The target is a TIGR01244 family phosphatase from Betaproteobacteria.

Target sequence: MNFPHRWLTEKLAIAGQITPNELAEIEQAGIKSVICNRPDGEGGHQQPTAEELRAAAAALNIQFAYLPISPFGGTPAQAIQLGNLMESMPAPMLVFCASGGRSMGLIGLASQLGHKLPT

Starting nanobody sequence: EVQLVESGGGLVQPGRSLTLSCAASGFTISDYTMGWYRQAPGKQRELVAAIKDEGANYADSVKGRFTISRDNAKNSIYLQMNSLRPEDTALYYCAAAGENPFGTTVYWGQGTQVTVSS

In silico complex, binder last:
């Protein structure tokens, strides 16, 4: 994938904001699921909406979940929701927000609460 | 030392306006998402408004009445609150969130009280 990203495990990647065009690269990398942690409108007009990304993912048979997390922090309930998504959605998966840090933090909290990460 | 100092709270009558200010020190606000939260008695803290770059977003309950703005030269953000209602009564907090690929940093102010009452 030619956009900034990091693999936390062999089956779990994080990134900053992705575009609909980058979903083709995500599909070619073998990723089966994408989770969006960035609220719509956060980055203004340049930010793709979750529905634009969902439509592009659906066209490529990539499963898509929208779990928006405040830039000021996620809650334990949201970490449980993310943990459940990571356990139920097909791996490998990509989790993203504006830069990846928010997603990384919530993944860490989900792990601390006992959820297994895709491996 | 990082500080967020809110000001401009007070007692106002319904339908009136109030401007909150938040002055930041110890970091540059242009690199952060800045926002206002409020907490009414017995309720959870809720996002009121947030601003980063050219993007702003608002809670549904304040859309069209409240405006968040930023002055990078003064390292400050503001909340213009118009058409105030009793349900806007709360402690209002300034917050700053920094994010990079490796994590987040969040700072909170001490809060300023807004009371809307006849």
């Amino acid at each position: 994938m030619n956009f900034p990203h990091r693999w936390l495990t062999e089956k779990l990647a994080i990134a900053g904001q992705i575009t609909p065009n980058e979903l083709a690269e995500i599909e070619q990398a073998g990723i089966k699921s994408v989770i969006c942690n960035r609220p719509d409108g956060e980055g203004g007009h340049q930010q793709p909406t979750a529905e634009e990304l969902r439509a592009a993912a659906a066209a490529l048979n990539i499963q898509f979940a929208y779990l928006p997390i405040s830039p000021f922090g996620g809650t334990p309930a949201q970490a449980i929701q993310l943990g459940n998504l990571m356990e139920s959605m097909p791996a490998p998966m990509l989790v993203f927000c504006a830069s990846g840090g928010r997603s990384m933090g919530l993944i860490g909290l989900a792990s601390q609460l006992g959820h297994k990460l895709p491996t | 030392e990082v500080q967020l100092v809110e000001s401009g709270g007070g007692l106002v009558q319904p339908g009136r306006s109030l401007t909150l200010s938040c002055a930041a020190s110890g970091f540059t606000i242009s690199d952060y998402t800045m926002g206002w939260y409020r907490q009414a008695p017995g309720k959870q803290r809720e996002l009121v408004a947030a601003i980063k770059d050219e993007g702003a977003n608002y809670a549904d309950s304040v859309k069209g009445r409240f405006t968040i703005s930023r002055d990078n030269a003064k390292n400050s953000i503001y909340l213009q609150m118009n058409s105030l209602r009793p349900e806007d009564t709360a402690l209002y907090y300034c917050a700053a969130a920094g994010e990079n690929p490796f994590g987040t940093t969040v700072y909170w102010g001490q809060g300023t009280q807004v009371t809307v009452s006849s």

Nothing here is measured; every structure and every outcome is a prediction.

Design 1 makes the replacement A96V in the binder's CDR3, where Ala96 only grazes the target's Phe72. What A96V does, in the prediction, is sharply reduce binding. The variant cannot be placed on the target with confidence, so there are no new contacts to inspect. A branched valine may be too bulky for the base of the loop. The starting sequence remains the parent, the best design so far and the one on which replacements are made.

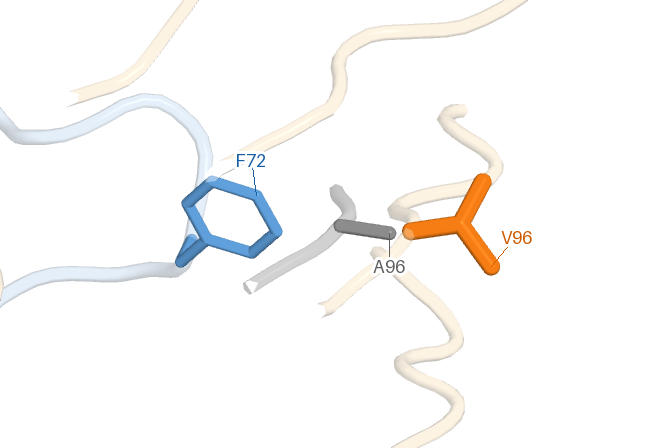
A96V beside the target's Phe72, with the old side chain in gray, the new one in orange and the target in blue. Here and below, any dashes link polar atoms that lie close in one sampled model; only those that persist from model to model count as bonds in the text.

Design 2 makes P101L in CDR3, where Pro101 lightly brushes the target's Arg6, Ile14, Ser99, Gly100, Gly101 and Met104. In silico, P101L should raise affinity for the target. Leu101 rests against the target's Pro4, His5, Arg6, Ile14 and Ala15, and its backbone hydrogen-bonds to target Arg6 and the backbone of target Ser99. Leucine probably fills a partly hydrophobic patch that proline hardly reaches, while supplying the backbone NH that proline lacks. This design becomes the parent.

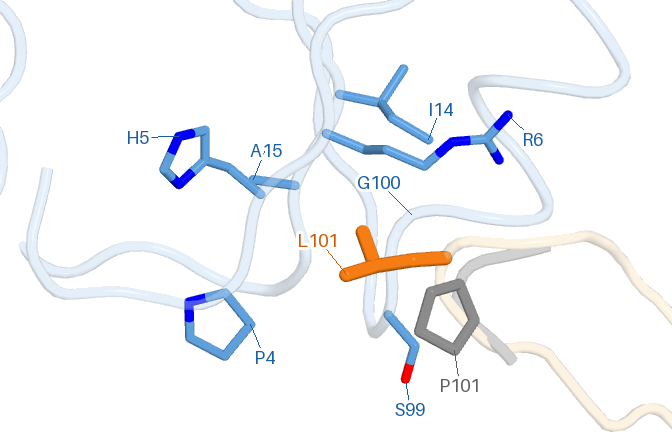
P101L with the target's Pro4, His5, Arg6, Ile14, Ala15 and Ser99.

Design 3 makes L101Q, exchanging the leucine that lies against the target's Pro4, Ile14 and their neighbors for a polar residue of similar size. Against the target, the predicted result is a regression from the parent. Gln101 keeps the backbone hydrogen bond to target Arg6 but loses the packing and the bond to target Ser99. Since glutamine also has a backbone NH, leucine's advantage seems to lie in its nonpolar side chain. Leu101 stays.

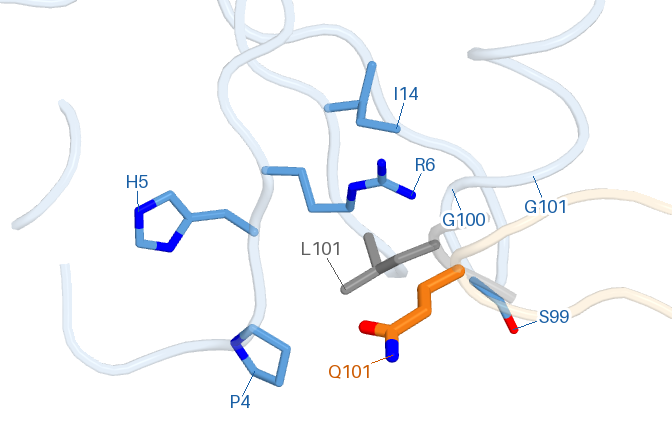
L101Q with the target's Pro4, His5, Arg6, Ile14 and Ser99.

Design 4 makes E99Q in CDR3. Glu99 lies against the target's Ala98, Ser99 and Arg102, hydrogen-bonds to the target backbone from Ser99 through Arg102, and forms a salt bridge with that arginine. The variant's predicted affinity falls steeply, and no reliable complex emerges. Glutamine has nearly the shape of glutamate but no charge, which suggests that this target loop needs an anion to meet its backbone NH groups and its arginine. Glu99 is retained.

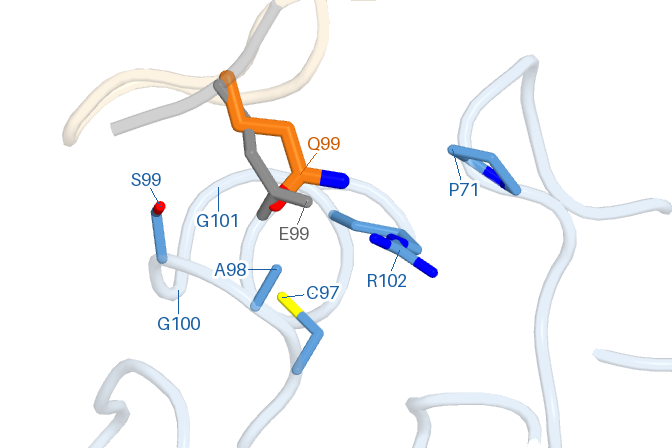
E99Q laid onto the parent's pose, with the target's Pro71 and Cys97 through Arg102.

Design 5 combines G55A in CDR2 with F102Q and T104L in CDR3. Gly55 skims the target from Gly41 to Gly44, Phe102 leans on target Arg6, and Thr104 contacts target Gly101 and Arg102. Together, the replacements boost predicted binding.

Ala55 now sits against target Gly43 and Leu104 against target Arg102, while Gln102 only brushes target Arg6 and Met104. The binder's Asn57 gains a hydrogen bond to the backbone of target Glu42, although Leu101 loses its bond to target Ser99. Added nonpolar surface may outweigh the lost aromatic contact, but no single replacement can be credited. All three pass into the new parent.

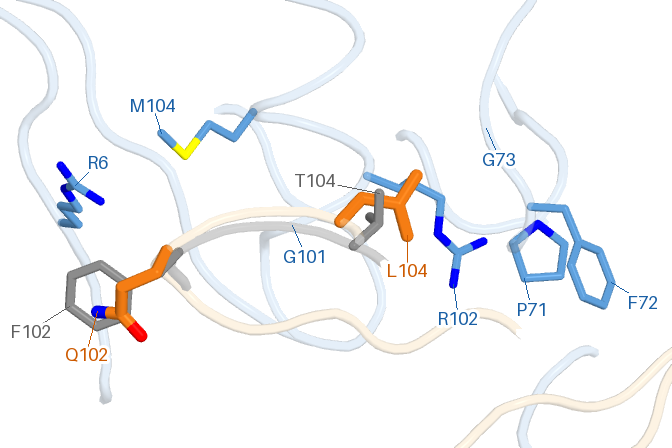
T104L and F102Q with the target's Arg6, Gly101, Arg102 and Met104.

Design 6 pairs G98R with Q102Y in CDR3. Gly98 has no lasting contact with the target, and Gln102 just reaches the target's Arg6 and Met104. In silico, the pair should raise affinity. Tyr102 packs against target Arg6 and Leu101 regains its backbone bond to target Ser99, while the bond from the binder's Asn57 disappears. An aromatic ring is a good partner for arginine, but Arg98, though it makes no steady contact, could help by restricting a loop that glycine leaves flexible. Both are carried forward in the new parent.

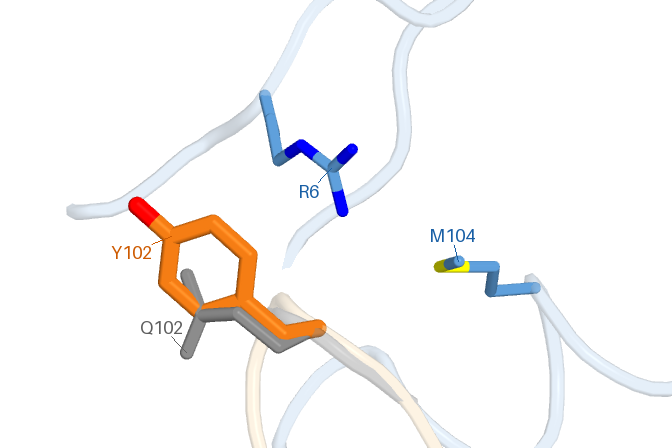
Q102Y with the target's Arg6 and Met104.

Design 7 brings together N57Y, A95W and N100L. Asn57 in CDR2 grazes the target's Gly41 and Glu42, Ala95 in CDR3 sits against target Phe72, and Asn100 shares a backbone hydrogen bond with target Gly101. The computed result is a large regression from the parent, with no dependable binding geometry. Tryptophan may crowd the space that target Phe72 occupies, although either of the other replacements could contribute. The parent is unchanged.

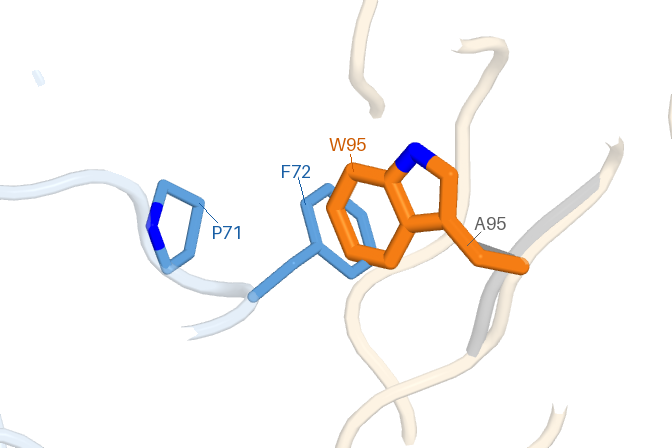
A95W laid onto the parent's pose, with the target's Pro71 and Phe72.

Design 8 makes L101E, at the leucine that covers the target's Pro4, His5, Arg6, Ile14 and Ala15. The variant's modelled affinity decreases. Glu101 retains only the backbone hydrogen bond to target Arg6 and forms no salt bridge with it. As with glutamine, a polar end appears to be a poor substitute for hydrophobic packing, even with a positive charge nearby. The parent keeps Leu101.

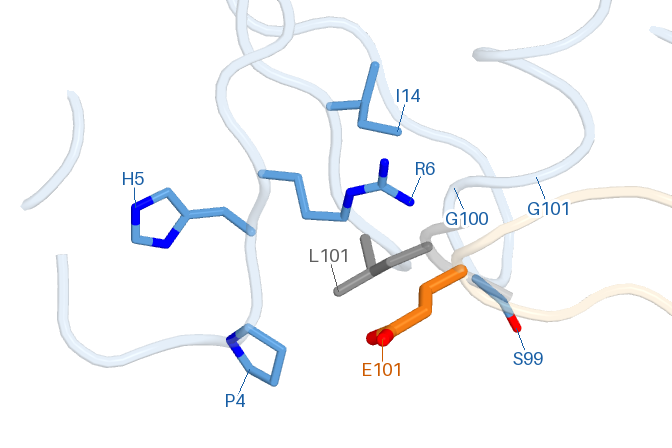
L101E with the target's Pro4, His5, Arg6, Ile14 and Ser99.

Design 9 combines T28S and N100T. Thr28 in CDR1 makes no sustained contact, and Asn100 bonds through its backbone to the backbone of target Gly101. What the pair does, basically, is leave predicted binding as it was. Ser28 stays out of the interface and Thr100 makes the same hydrogen bond, presumably because a main-chain interaction can survive a swap between compact side chains. Neither replacement is kept.

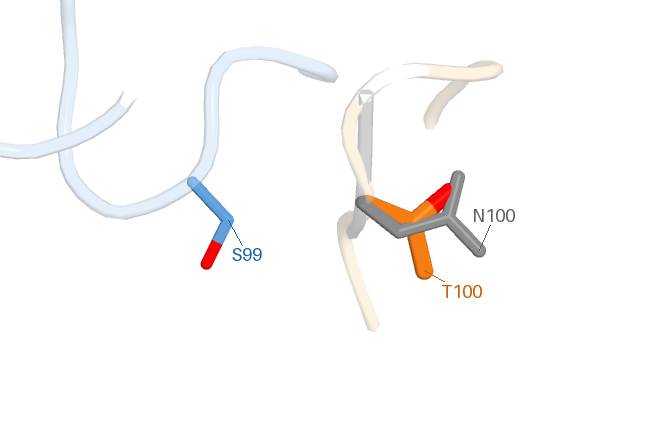
N100T beside the target's Ser99.

Design 10 makes A95I and E99H. Ala95 contacts the target's Phe72, while Glu99 engages the target loop from Ala98 to Arg102 through packing, hydrogen bonds and its salt bridge. In silico, these replacements should lower affinity greatly. The binder no longer has a trustworthy placement. Losing the carboxylate could be enough, judging by E99Q, so the cost of isoleucine at position 95 cannot be read from this design. The parent stands.

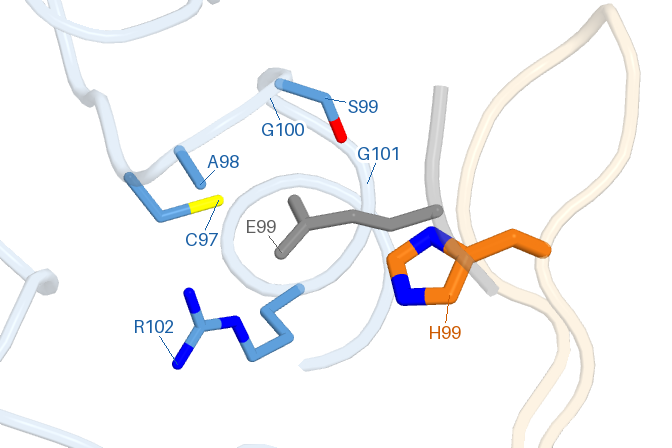
E99H with the target's Cys97 through Arg102.

Design 11 combines K52N, N100T and L104P. Lys52 in CDR2 has no steady partner, Asn100 makes its backbone bond to target Gly101, and Leu104 lies on target Arg102. The prediction is a step back from the parent.

Several contacts appear: Asn52 hydrogen-bonds to the backbone of target Glu42, the binder's Glu54 forms a salt bridge with target Arg38, and Pro104 meets target Gly73 and Arg102. However, Thr100 now only grazes target Gly101, Glu99 loses its bond to target Gly100, and Leu101 leaves target Pro4. Proline may distort CDR3 at a cost that contacts elsewhere do not repay, though its effect is not isolated. None of the three is adopted.

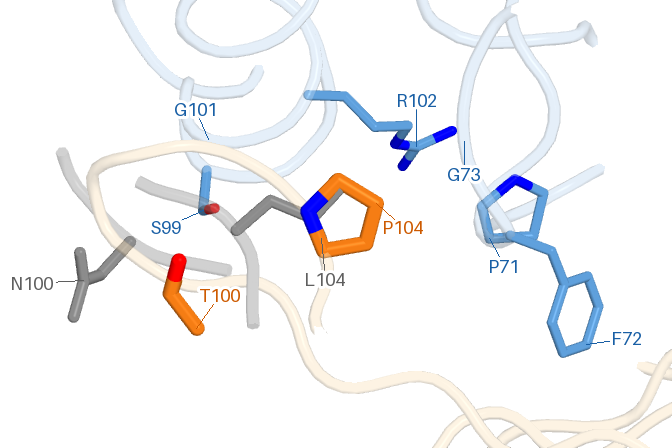
L104P and N100T with the target's Phe72, Gly73, Ser99, Gly101 and Arg102.

Design 12 makes G35L, L101I and L104M. Gly35 in CDR1 is in slight contact with target Phe72, Leu101 fills the patch around target Pro4 and Ile14, and Leu104 rests on target Arg102. The variant's computed affinity drops sharply, and its position on the target is uncertain. Leucine at position 35 may intrude on the room for target Phe72, or isoleucine's branching near the backbone may fit poorly at 101. The causes cannot be separated, and the parent is retained.

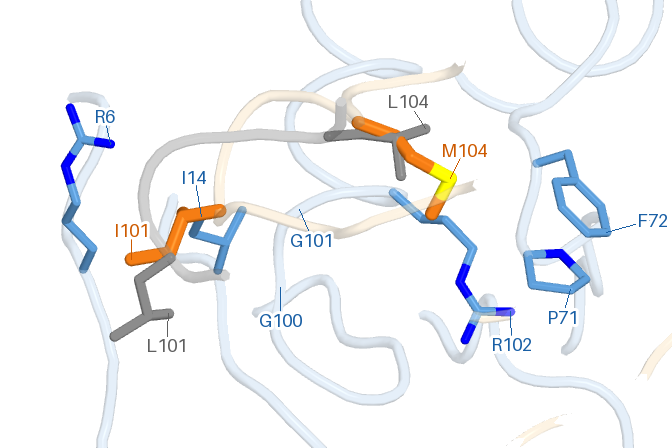
L101I and L104M laid onto the parent's pose, with the target's Arg6, Ile14, Phe72 and Arg102.

Design 13 combines T28A, A56T and Y102Q. Neither Thr28 nor Ala56 touches the target consistently, while Tyr102 leans on target Arg6. The set leaves expected binding about where it was. Ala28 and Thr56 find no partner, and Gln102 hydrogen-bonds to target Arg6. The binder's Asn57 regains its bond to target Glu42 as Leu101 loses its bond to target Ser99. These exchanges may roughly cancel, which cautions against crediting tyrosine alone for the gain in design 6. The parent does not change.

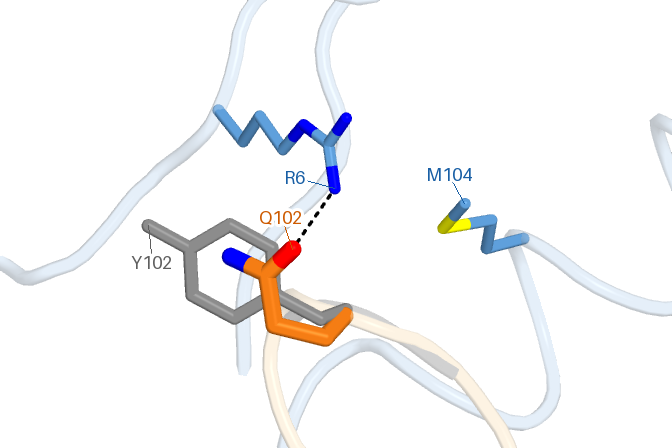
Y102Q with the target's Arg6 and Met104.

Design 14 makes G103T in CDR3, where Gly103 only skims the target's Gly101 and Met104. In silico, G103T should lower affinity substantially. Thr103 itself merely brushes target Gly101, but its neighbors shift. Asn100 loses its backbone bond to that glycine, and Leu101 loses its contact with target His5 and its bond to target Arg6, while Tyr102 picks up target His5 and Ile14. Glycine probably permits a turn or a close approach that threonine cannot manage. Gly103 stays.

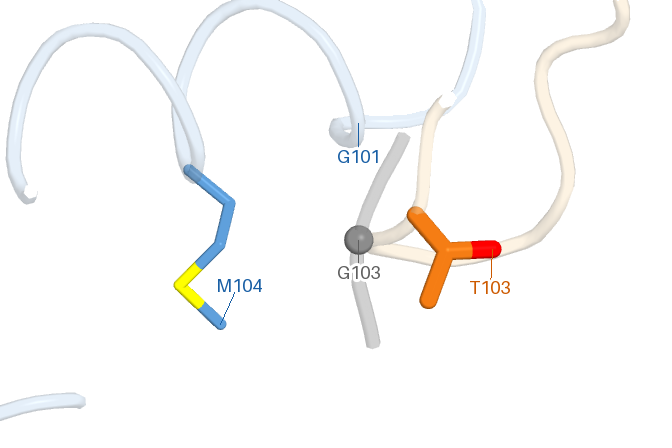
G103T with the target's Gly101 and Met104.

Design 15 makes N100Y, at the asparagine whose backbone bonds to target Gly101. Against the target, the modelled result is a major regression from the parent. Tyr100 preserves that bond, but Glu99 trades its hydrogen bond to target Gly101 for one to target Ala98, and Leu101 loses its contact with target Pro4 and its bond to target Arg6. Given that threonine is tolerated in design 9, the likely problem is a bulky ring displacing the residues on either side. Asn100 is kept.

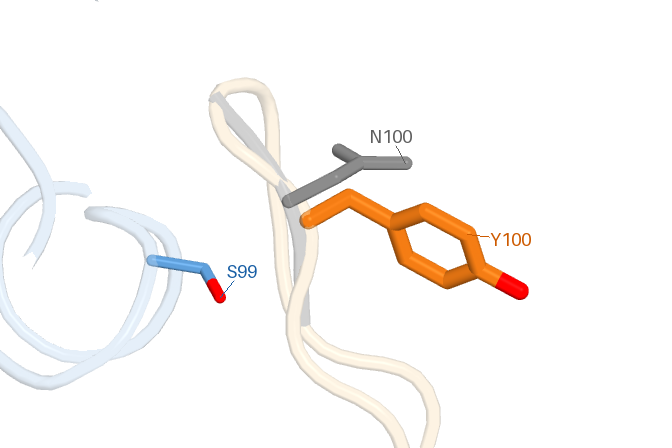
N100Y beside the target's Ser99.

Design 16 makes A56T alone, at a CDR2 alanine with no persistent target contact. The variant's predicted affinity is essentially maintained. Thr56 also stays clear of the target, which probably explains the tolerance. The binder's Glu99 loses its packing against target Arg102, though not the salt bridge, at no evident cost. The replacement is not carried forward.

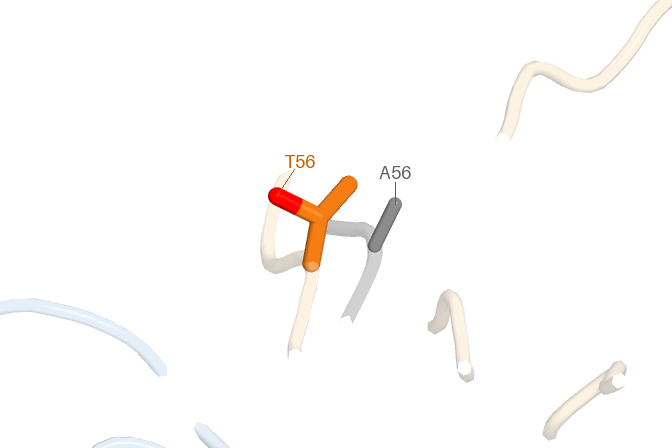
A56T, with no target residue close enough to be drawn.

The best of the series is design 6, which differs from the start by G55A, G98R, P101L, F102Y and T104L. It is predicted to bind far better than the starting nanobody, and its interface is modelled with confidence.

Its sequence: EVQLVESGGGLVQPGRSLTLSCAASGFTISDYTMGWYRQAPGKQRELVAAIKDEAANYADSVKGRFTISRDNAKNSIYLQMNSLRPEDTALYYCAAARENLYGLTVYWGQGTQVTVSS

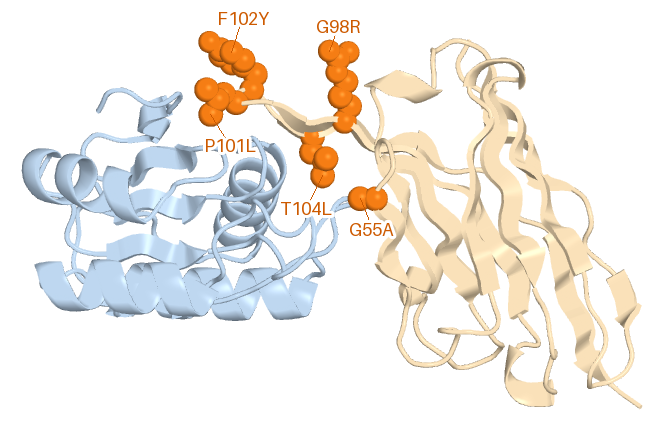
The whole final complex, with the target in pale blue, the binder in pale orange and the side chains that differ from the start as orange spheres.

The predictions favor a binder that serves three parts of this target. The target loop from Ala98 to Arg102 calls for a negative charge, supplied by the binder's Glu99. The patch formed by target Pro4, His5, Arg6, Ile14 and Ala15 prefers a nonpolar leucine at binder position 101 over proline, glutamine or glutamate. The target's Phe72 sits among the binder's Thr33, Tyr37, Leu47, Ala50, Ala95, Ala97 and Val106, a largely hydrophobic surface whose small residues seem to leave room for the ring.

Around these anchors, the predictions favor a compact residue at binder position 100 and glycine at 103. Tyr102 and Leu104 pack against the target's Arg6 and Arg102 respectively, although they, like Ala55 and Arg98, are supported only as parts of combined replacements. Binder positions 28 and 56 tolerate the small changes tried. The changes to avoid are removing the charge at 99, making 101 polar, placing a large ring at 100, and putting branched residues at 96 or 103. Bulk at 35 or 95 and proline at 104 are also suspect, on less direct evidence.